Biochemist: A loop tyrosine lies in the middle of this site, on a type II toxin-antitoxin RelE/ParE family toxin from an unclassified Rhizobium.

The target sequence: MAELVFTNRAKRDLRRMWQTIARHNNTAADGLYQRMMAKLQRASAYPFIGPARPEIAERARVIVEGNYIAIYEPTNTGILVVGIVDGRRDPETW

The starting nanobody, numbered sequentially: QVQLQESGGGLVQAGGSLRLSCAASGSDFSDAQMGWYRQAPGKQREFVAISSPDVIQYAGSVKGRFTISRDNAKNTVYLQMNSLEPEDTAVYYCNVATIDDPYWGQGTQVTVSA

A model of the two together, with the target as the first chain:
Amino acid sequence: MAELVFTNRAKRDLRRMWQTIARHNNTAADGLYQRMMAKLQRASAYPFIGPARPEIAERARVIVEGNYIAIYEPTNTGILVVGIVDGRRDPETW
Amino acid sequence: QVQLQESGGGLVQAGGSLRLSCAASGSDFSDAQMGWYRQAPGKQREFVAISSPDVIQYAGSVKGRFTISRDNAKNTVYLQMNSLEPEDTAVYYCNVATIDDPYWGQGTQVTVSA
């Protein structure tokens, strides 16, 4: 079974993403969360579908949903999500 | 509509070679993870080889004997299988995966006789 694992930072990032959208629309926040999770689950089974972004970190790959970017690394058994960031922000703050 | 067409399977004596092809149509797959899996009778489907734009990986049991390649202009992935062994006997499945959907071929039989 492919594993989808989140760092503590990634868990906080995911919560922050949801909260930011939910201030204005709970249904939209849930939709964004569900679509992001579906893409991450697919990446856990097919770890190389996200483009490589070595400027972030050597093994970093990304998946985009809406304005948000999930940053992950392939592992032997799936993926490790290391962060979720607002893609309109300066990449140096990621 | 996405379609995968596999070809190249068959019966071969141990030590021989086969080349599998999988042509994909219905979308641009140049950024996709493409690969080959196989399933022997009574066993689970297992990984053989994958190719993405920046990664190629092989199962340990086939490394050095099998080569995966792709032709993006034809949306086609190949598996060159050399030095075949009876243990390589299986149905071989093409897989093409994108962020939106995975796709699987119907499988092609490879049989390696002693």
């Amino acid at each position: 079974m492919a594993e989808l694992v989140f760092t503590n930072r990634a868990k906080r990032d995911l919560r922050r993403m949801w909260q930011t959208i939910a201030r204005h629309n709970n249904t939209a926040a849930d939709g964004l969360y569900q679509r992001m999770m579906a893409k991450l689950q697919r990446a856990s089974a097919y770890p190389f579908i996200g483009p490589a972004r070595p400027e972030i970190a050597e093994r970093a790959r990304v998946i985009v949903e809406g304005n948000y970017i999930a940053i992950y690394e392939p592992t032997n058994t799936g993926i490790l999500v290391v962060g979720i960031v607002d893609g309109r922000r300066d990449p140096e703050t990621w | 509509q996405v379609q995968l067409q596999e070809s190249g399977g068959g019966l071969v004596q141990a030590g021989g070679s086969l080349r599998l092809s999988c042509a994909a149509s219905g979308s641009d797959f140049s950024d996709a993870q493409m690969g080959w899996y196989r399933q022997a009778p009574g066993k689970q489907r297992e990984f053989v080889a994958i190719s993405s734009p920046d990664v190629i990986q092989y199962a340990g049991s086939v490394k050095g004997r099998f080569t995966i390649s792709r032709d993006n202009a034809k949306n086609t992935v190949y598996l060159q299988m050399n030095s075949l062994e009876p243990e390589d006997t299986a149905v071989y499945y093409c897989n093409v995966a994108t962020i939106d959907d995975p796709y699987w071929g119907q499988g092609t039989q490879v049989t390696v006789s002693a």

Structural biologist: That tyrosine is the target's Tyr46, with Phe48 nearby and Arg42 on the preceding helix. All structures and binding effects here are computed and would need confirming by experiment.

Biochemist: The first variant combines the binder mutations Ser52Tyr and Pro102His. Ser52, in CDR2, grazes the target's Phe48, while Pro102, in CDR3, rests on Arg42 and Tyr46. Is affinity enhanced?

Structural biologist: Yes, predicted affinity rises, making this the parent, our best so far. Tyr52 covers Tyr46, Phe48 and Ile49, while His102 makes little contact. The binder's Asn95 gains a hydrogen bond to Tyr46, though its Gln33 and Ile50 leave Phe48. The added ring plausibly helps, but neither mutation is isolated.

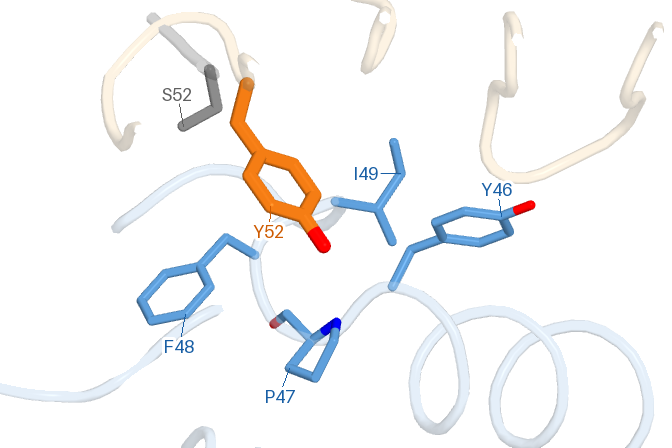
Ser52Tyr beside the target's Tyr46, Phe48 and Ile49, with the old side chain gray, the new one orange and target residues blue. Only one of the repeated predictions is pictured each time, with dashes for its possible hydrogen bonds; the discussion ignores those that don't recur across predictions.

Biochemist: Gln33, in CDR1, packs against the target's Tyr46. Is binding lost with Gln33Tyr?

Structural biologist: Yes, predicted binding declines. Tyr33 still meets Tyr46, but the binder's Ala97 loses that contact and Asp101 loses its backbone bond to Arg42, suggesting crowding.

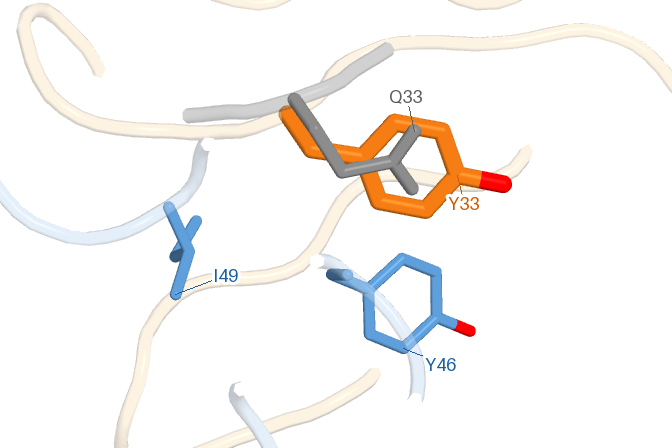
Gln33Tyr near the target's Tyr46 and Ile49.

Biochemist: Ala97, in CDR3, also touches Tyr46. Is Ala97Met an upgrade?

Structural biologist: No, a predicted downgrade. Methionine reaches the target's Arg42 as well, but Asn95 loses its bond to Tyr46, perhaps pushed away by the bulk.

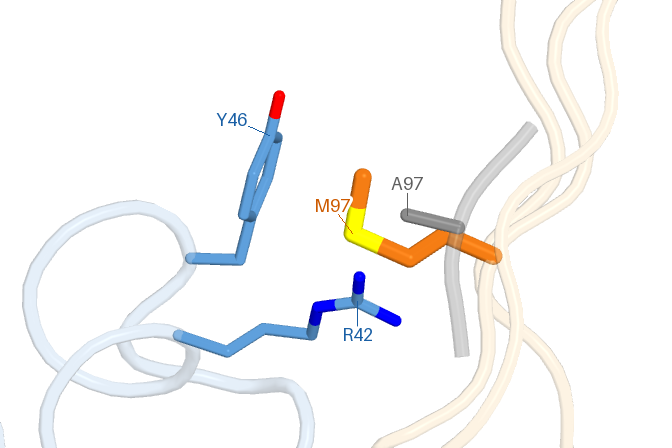
Ala97Met with the target's Arg42 and Tyr46.

Biochemist: The binder's Ile50, in CDR2, now has no steady target contact. Which way does Ile50Val shift affinity?

Structural biologist: Upward, in the predictions, so Val50 joins the parent. It makes no steady contact either, leaving the gain unexplained.

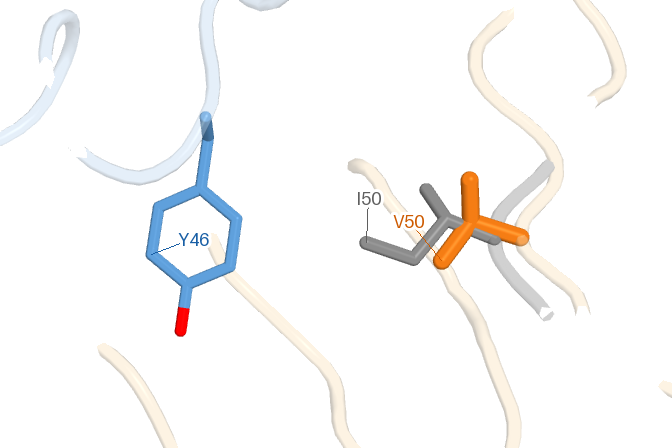
Ile50Val and the target's Tyr46.

Biochemist: Tyr52 lies across the target's Tyr46, Phe48 and Ile49. Would binding be better or worse after Tyr52Met?

Structural biologist: Far worse, by prediction, with no reliable binding arrangement. A flexible hydrophobic chain apparently cannot replace the broad, flat ring.

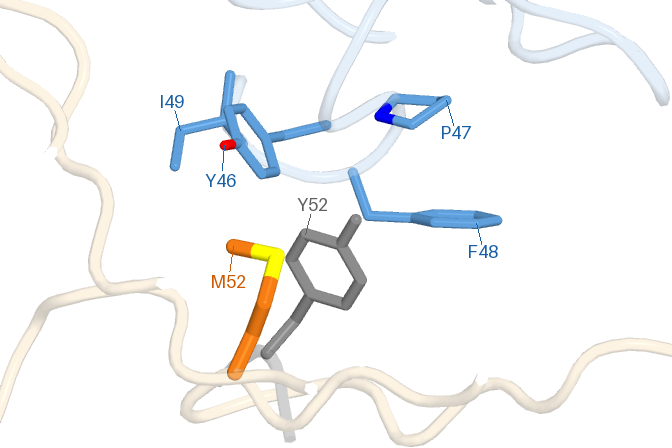
Tyr52Met beside the target's Tyr46, Phe48 and Ile49.

Biochemist: The binder's Ala32, in CDR1, brushes Ile49, and Ala97 contacts Tyr46. Does Ala32Ser with Ala97Ser bind more tightly or more loosely than the parent?

Structural biologist: Much more loosely, the model suggests, and it cannot place the binder with confidence. Hydroxyls may be costly against these nonpolar surfaces, but this variant cannot separate the two.

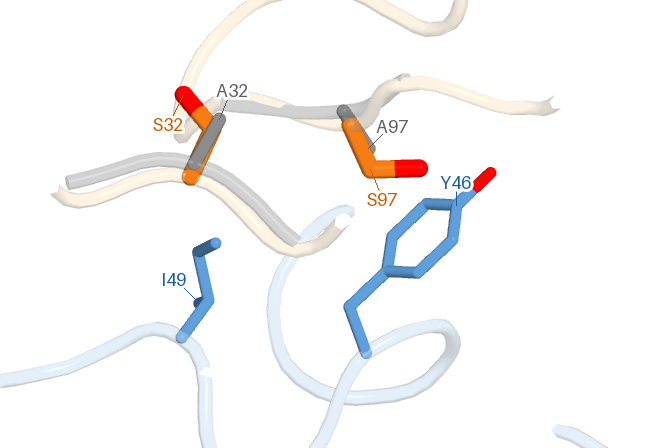
Ala32Ser and Ala97Ser, overlaid on the parent's pose near the target's Tyr46 and Ile49.

Biochemist: Back at Tyr52, on its three target loop residues, does Tyr52Asn enhance affinity?

Structural biologist: No, predicted affinity is greatly diminished, and no convincing complex emerges. A short polar amide is probably a poor cover for this hydrophobic patch.

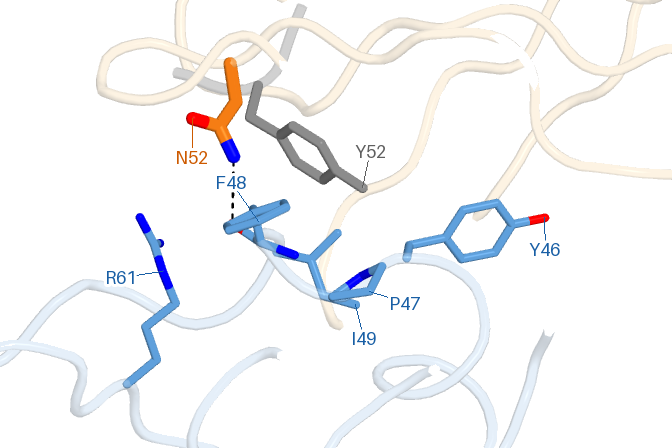
Tyr52Asn with the target's Tyr46, Phe48, Ile49 and Arg61.

Biochemist: In CDR3, Thr98 and Ile99 make backbone hydrogen bonds to the target's Arg42, and Ile99 packs against Lys39, Arg42 and Ile63. Is binding lost with Thr98Lys plus Ile99Val?

Structural biologist: Yes, predicted binding falls steeply, leaving no trustworthy pose. Lysine brings positive charge toward a positive helix, and valine offers less packing surface. Either could be responsible.

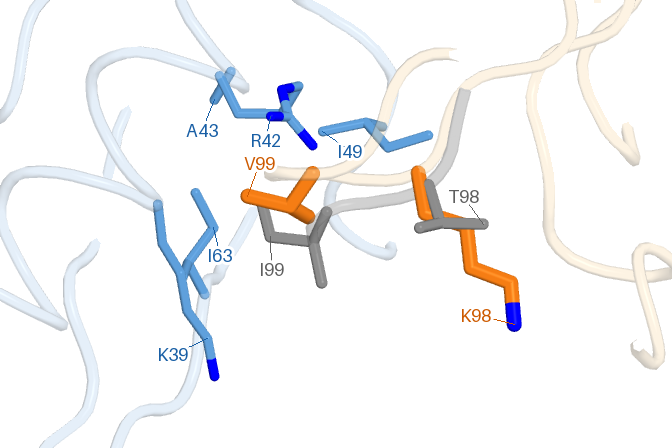
Thr98Lys and Ile99Val, overlaid on the parent's pose by the target's Lys39, Arg42 and Ile63.

Biochemist: Is Tyr52Ser with Pro53Val an upgrade? The tyrosine covers the target's loop, while Pro53 has no steady contact.

Structural biologist: No, it's a computed downgrade. Ser52 only skims Phe48, and Val53 stays clear of the target. The binder's Gln33 returns to Phe48, and Ile99 trades packing on Arg42 for Ile49. Losing the ring probably hurts, though losing the rigid proline may too.

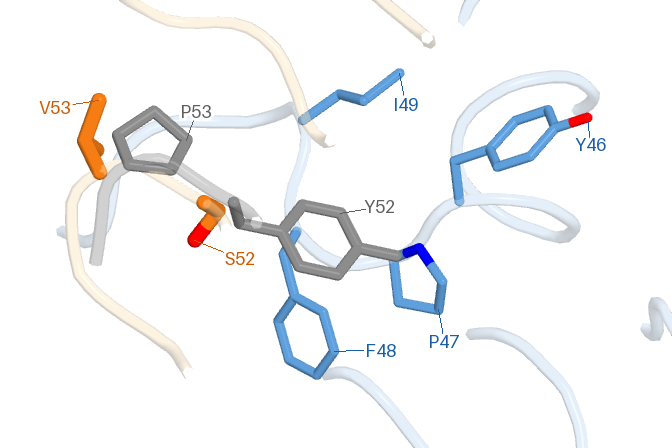
Tyr52Ser and Pro53Val by the target's Tyr46, Phe48 and Ile49.

Biochemist: Asp54, in CDR2, forms a salt bridge with Arg61 on a target strand. Which way does Asp54Gln move affinity?

Structural biologist: Sharply downward, as modelled, with no dependable pose. Neutral glutamine cannot form that salt bridge, which likely anchors CDR2.

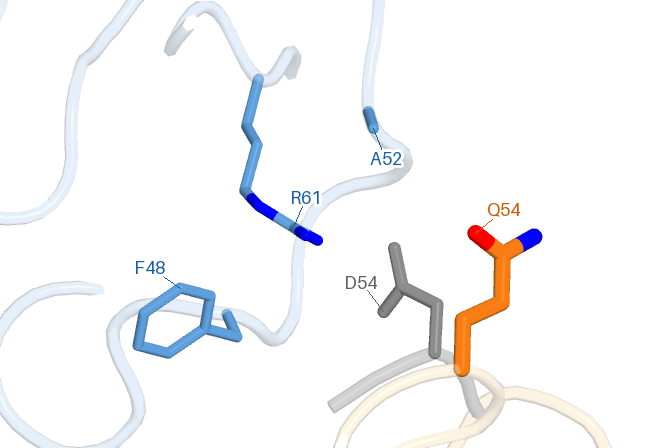
Asp54Gln, overlaid on the parent's pose near the target's Phe48 and Arg61.

Biochemist: Its neighbor Val55 sits against the target's Phe48. Better or worse after Val55Met?

Structural biologist: Worse, the prediction says. Methionine keeps that contact and adds none, so its extra flexibility may be a cost without a return.

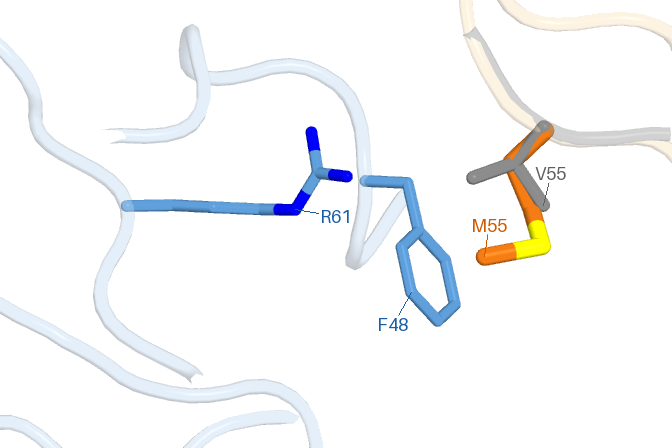
Val55Met with the target's Phe48 and Arg61.

Biochemist: In the current parent, His102 packs against the target's Tyr46. Is binding tighter or looser with His102Glu?

Structural biologist: Tighter, by prediction, and this becomes the parent. Glu102 keeps the packing, hydrogen-bonds to Tyr46 and forms a salt bridge with Arg42. A carboxylate seems well matched to these two hydrogen-bond donors.

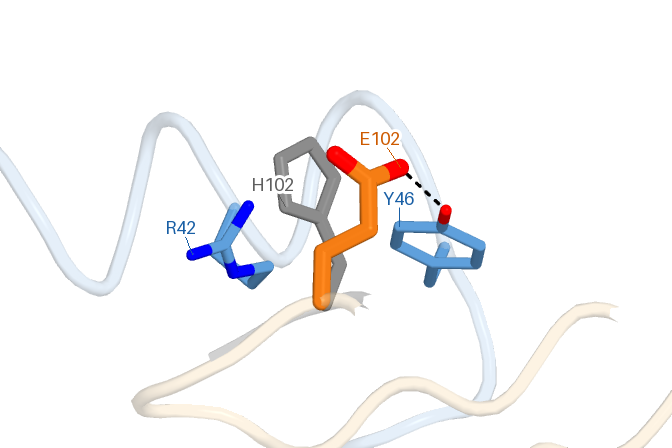
His102Glu beside the target's Arg42 and Tyr46.

Biochemist: Asp100, in CDR3, makes a backbone hydrogen bond to the target's Arg42. Does Asp100Ala enhance affinity?

Structural biologist: No, computed affinity is diminished. The bond survives, so contacts don't explain it. Negative charge may simply help near Lys39 and Arg42.

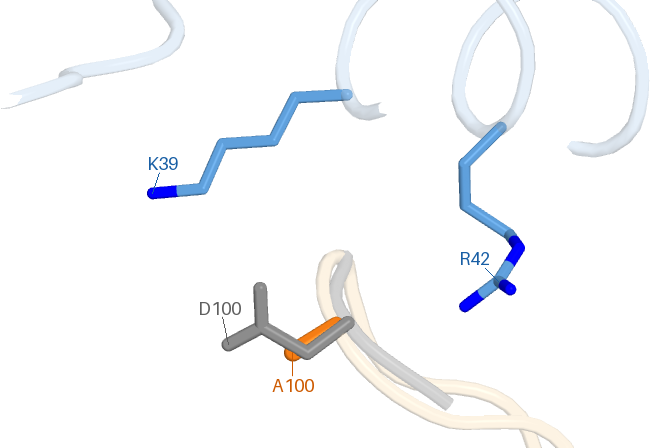
Asp100Ala near the target's Lys39 and Arg42.

Biochemist: Tyr52 covers the target's loop, and Ile99 meets Lys39, Arg42 and Ile63. Is binding lost with Tyr52Thr plus Ile99Thr?

Structural biologist: Yes, predicted binding declines heavily. Thr52 touches only Phe48, while Thr99 meets Ile49 and Ile63 and makes a backbone bond to Arg42, as Thr98 loses its own. The binder's Gln33 regains Phe48 and Asp100 pairs with Lys39, but these apparently cannot offset shrinking two large side chains.

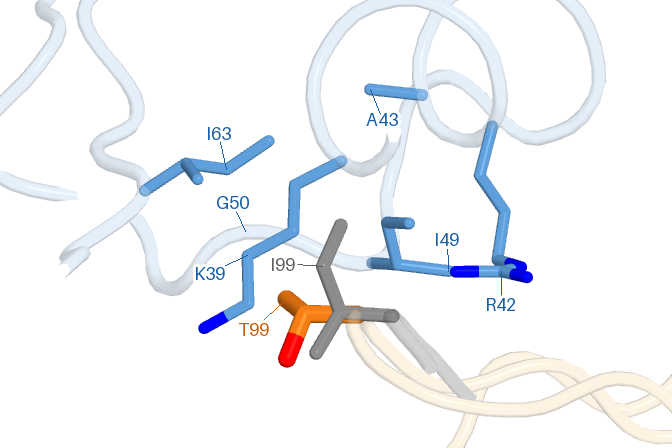
Ile99Thr among the target's Lys39, Arg42, Ile49 and Ile63.

Biochemist: The binder's Gln33 still leans on Tyr46. Is Gln33Ala an upgrade?

Structural biologist: Yes, a predicted upgrade, and the new parent. Ala33 only brushes Tyr46 and Ile49, and Asp100 loses its backbone bond to Arg42. Fewer contacts don't explain a gain, but given tyrosine's result here, relief of crowding is plausible.

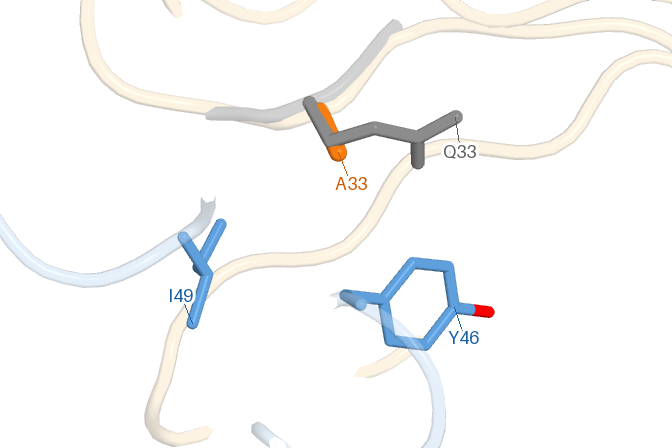
Gln33Ala near the target's Tyr46 and Ile49.

Biochemist: Ala32 lightly touches the target's Ile49. Which way does Ala32Ser alone shift affinity?

Structural biologist: Neither; predicted affinity is about unchanged, so the parent stays. Ser32 keeps the light contact, and Asp100 regains its bond. This points to Ala97Ser as the problem in the earlier pair, although the parent has since changed.

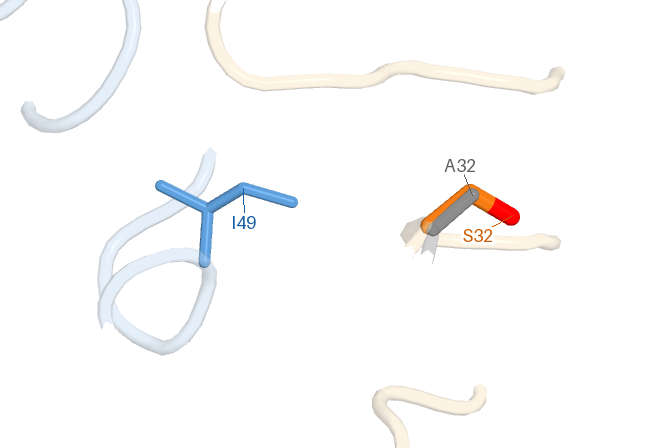
Ala32Ser beside the target's Ile49.

Biochemist: Asp101 makes a backbone bond to the target's Arg42, and Glu102 packs against and hydrogen-bonds to Tyr46. Better or worse after Asp101Asn with Glu102Trp?

Structural biologist: Much worse, as computed. Trp102 spreads over Arg42, Ala45 and Tyr46 but lacks the hydrogen bond. Asn101 hardly reaches Arg42, and the binder's Thr98 and Ile99 also lose contacts there. Removing two negative charges may be the cause, or the added bulk.

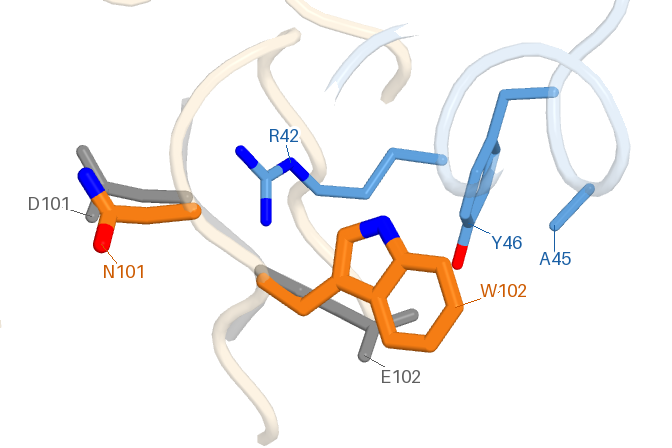
Asp101Asn and Glu102Trp by the target's Arg42, Ala45 and Tyr46.

Biochemist: Ala97 still rests on the target's Tyr46. Is binding tighter or looser with Ala97Lys?

Structural biologist: Looser, by prediction. Lysine touches Tyr46, but the binder's Tyr52 loses that contact, Gln57 leaves Phe48, and Asn95 loses its hydrogen bond. As with methionine, a long chain seems to displace its neighbors.

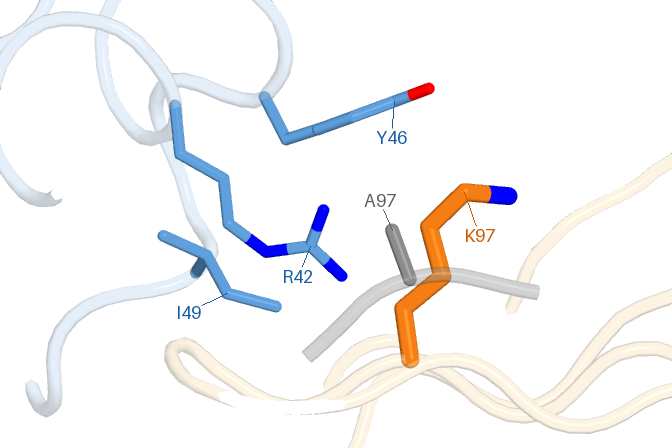
Ala97Lys among the target's Arg42, Tyr46 and Ile49.

Biochemist: Which design is best overall?

Structural biologist: The one carrying Gln33Ala, Ile50Val, Ser52Tyr and Pro102Glu. It is predicted to bind far better than the start, with a confidently modelled interface.

Its sequence: QVQLQESGGGLVQAGGSLRLSCAASGSDFSDAAMGWYRQAPGKQREFVAVSYPDVIQYAGSVKGRFTISRDNAKNTVYLQMNSLEPEDTAVYYCNVATIDDEYWGQGTQVTVSA

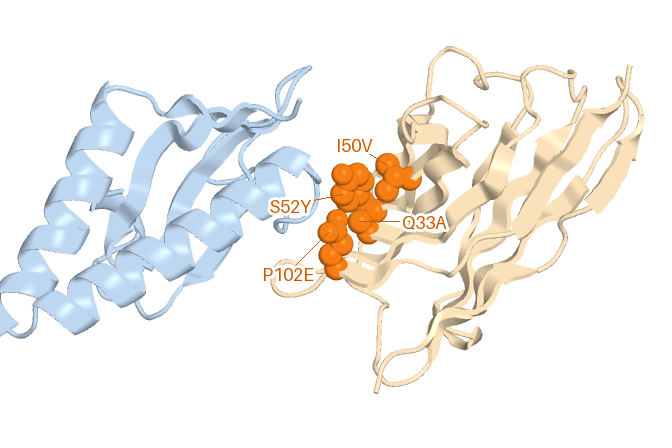
The final complex, with the target pale blue, the binder pale orange and side chains that differ from the start as orange spheres.

Biochemist: So what does this target want from a binder?

Structural biologist: The predictions favor tyrosine at binder position 52 across the target's Tyr46, Phe48 and Ile49, with Val55 and Gln57 against Phe48 and Asp54 paired with Arg61. In CDR3, Asn95 and Glu102 hydrogen-bond to Tyr46, the backbone at 98, 99 and 101 holds Arg42, and Ile99 packs against Lys39, Arg42 and Ile63. Acidic residues at 100 to 102 seem to suit that positive helix, although the Glu102 salt bridge is absent from the final model.

They also favor alanine at 33 and 97, beside Tyr46, and valine at 50. They weigh against bulk at 33 or 97, methionine at 55, giving up the ring at 52, and removing the acids that face the target's arginines.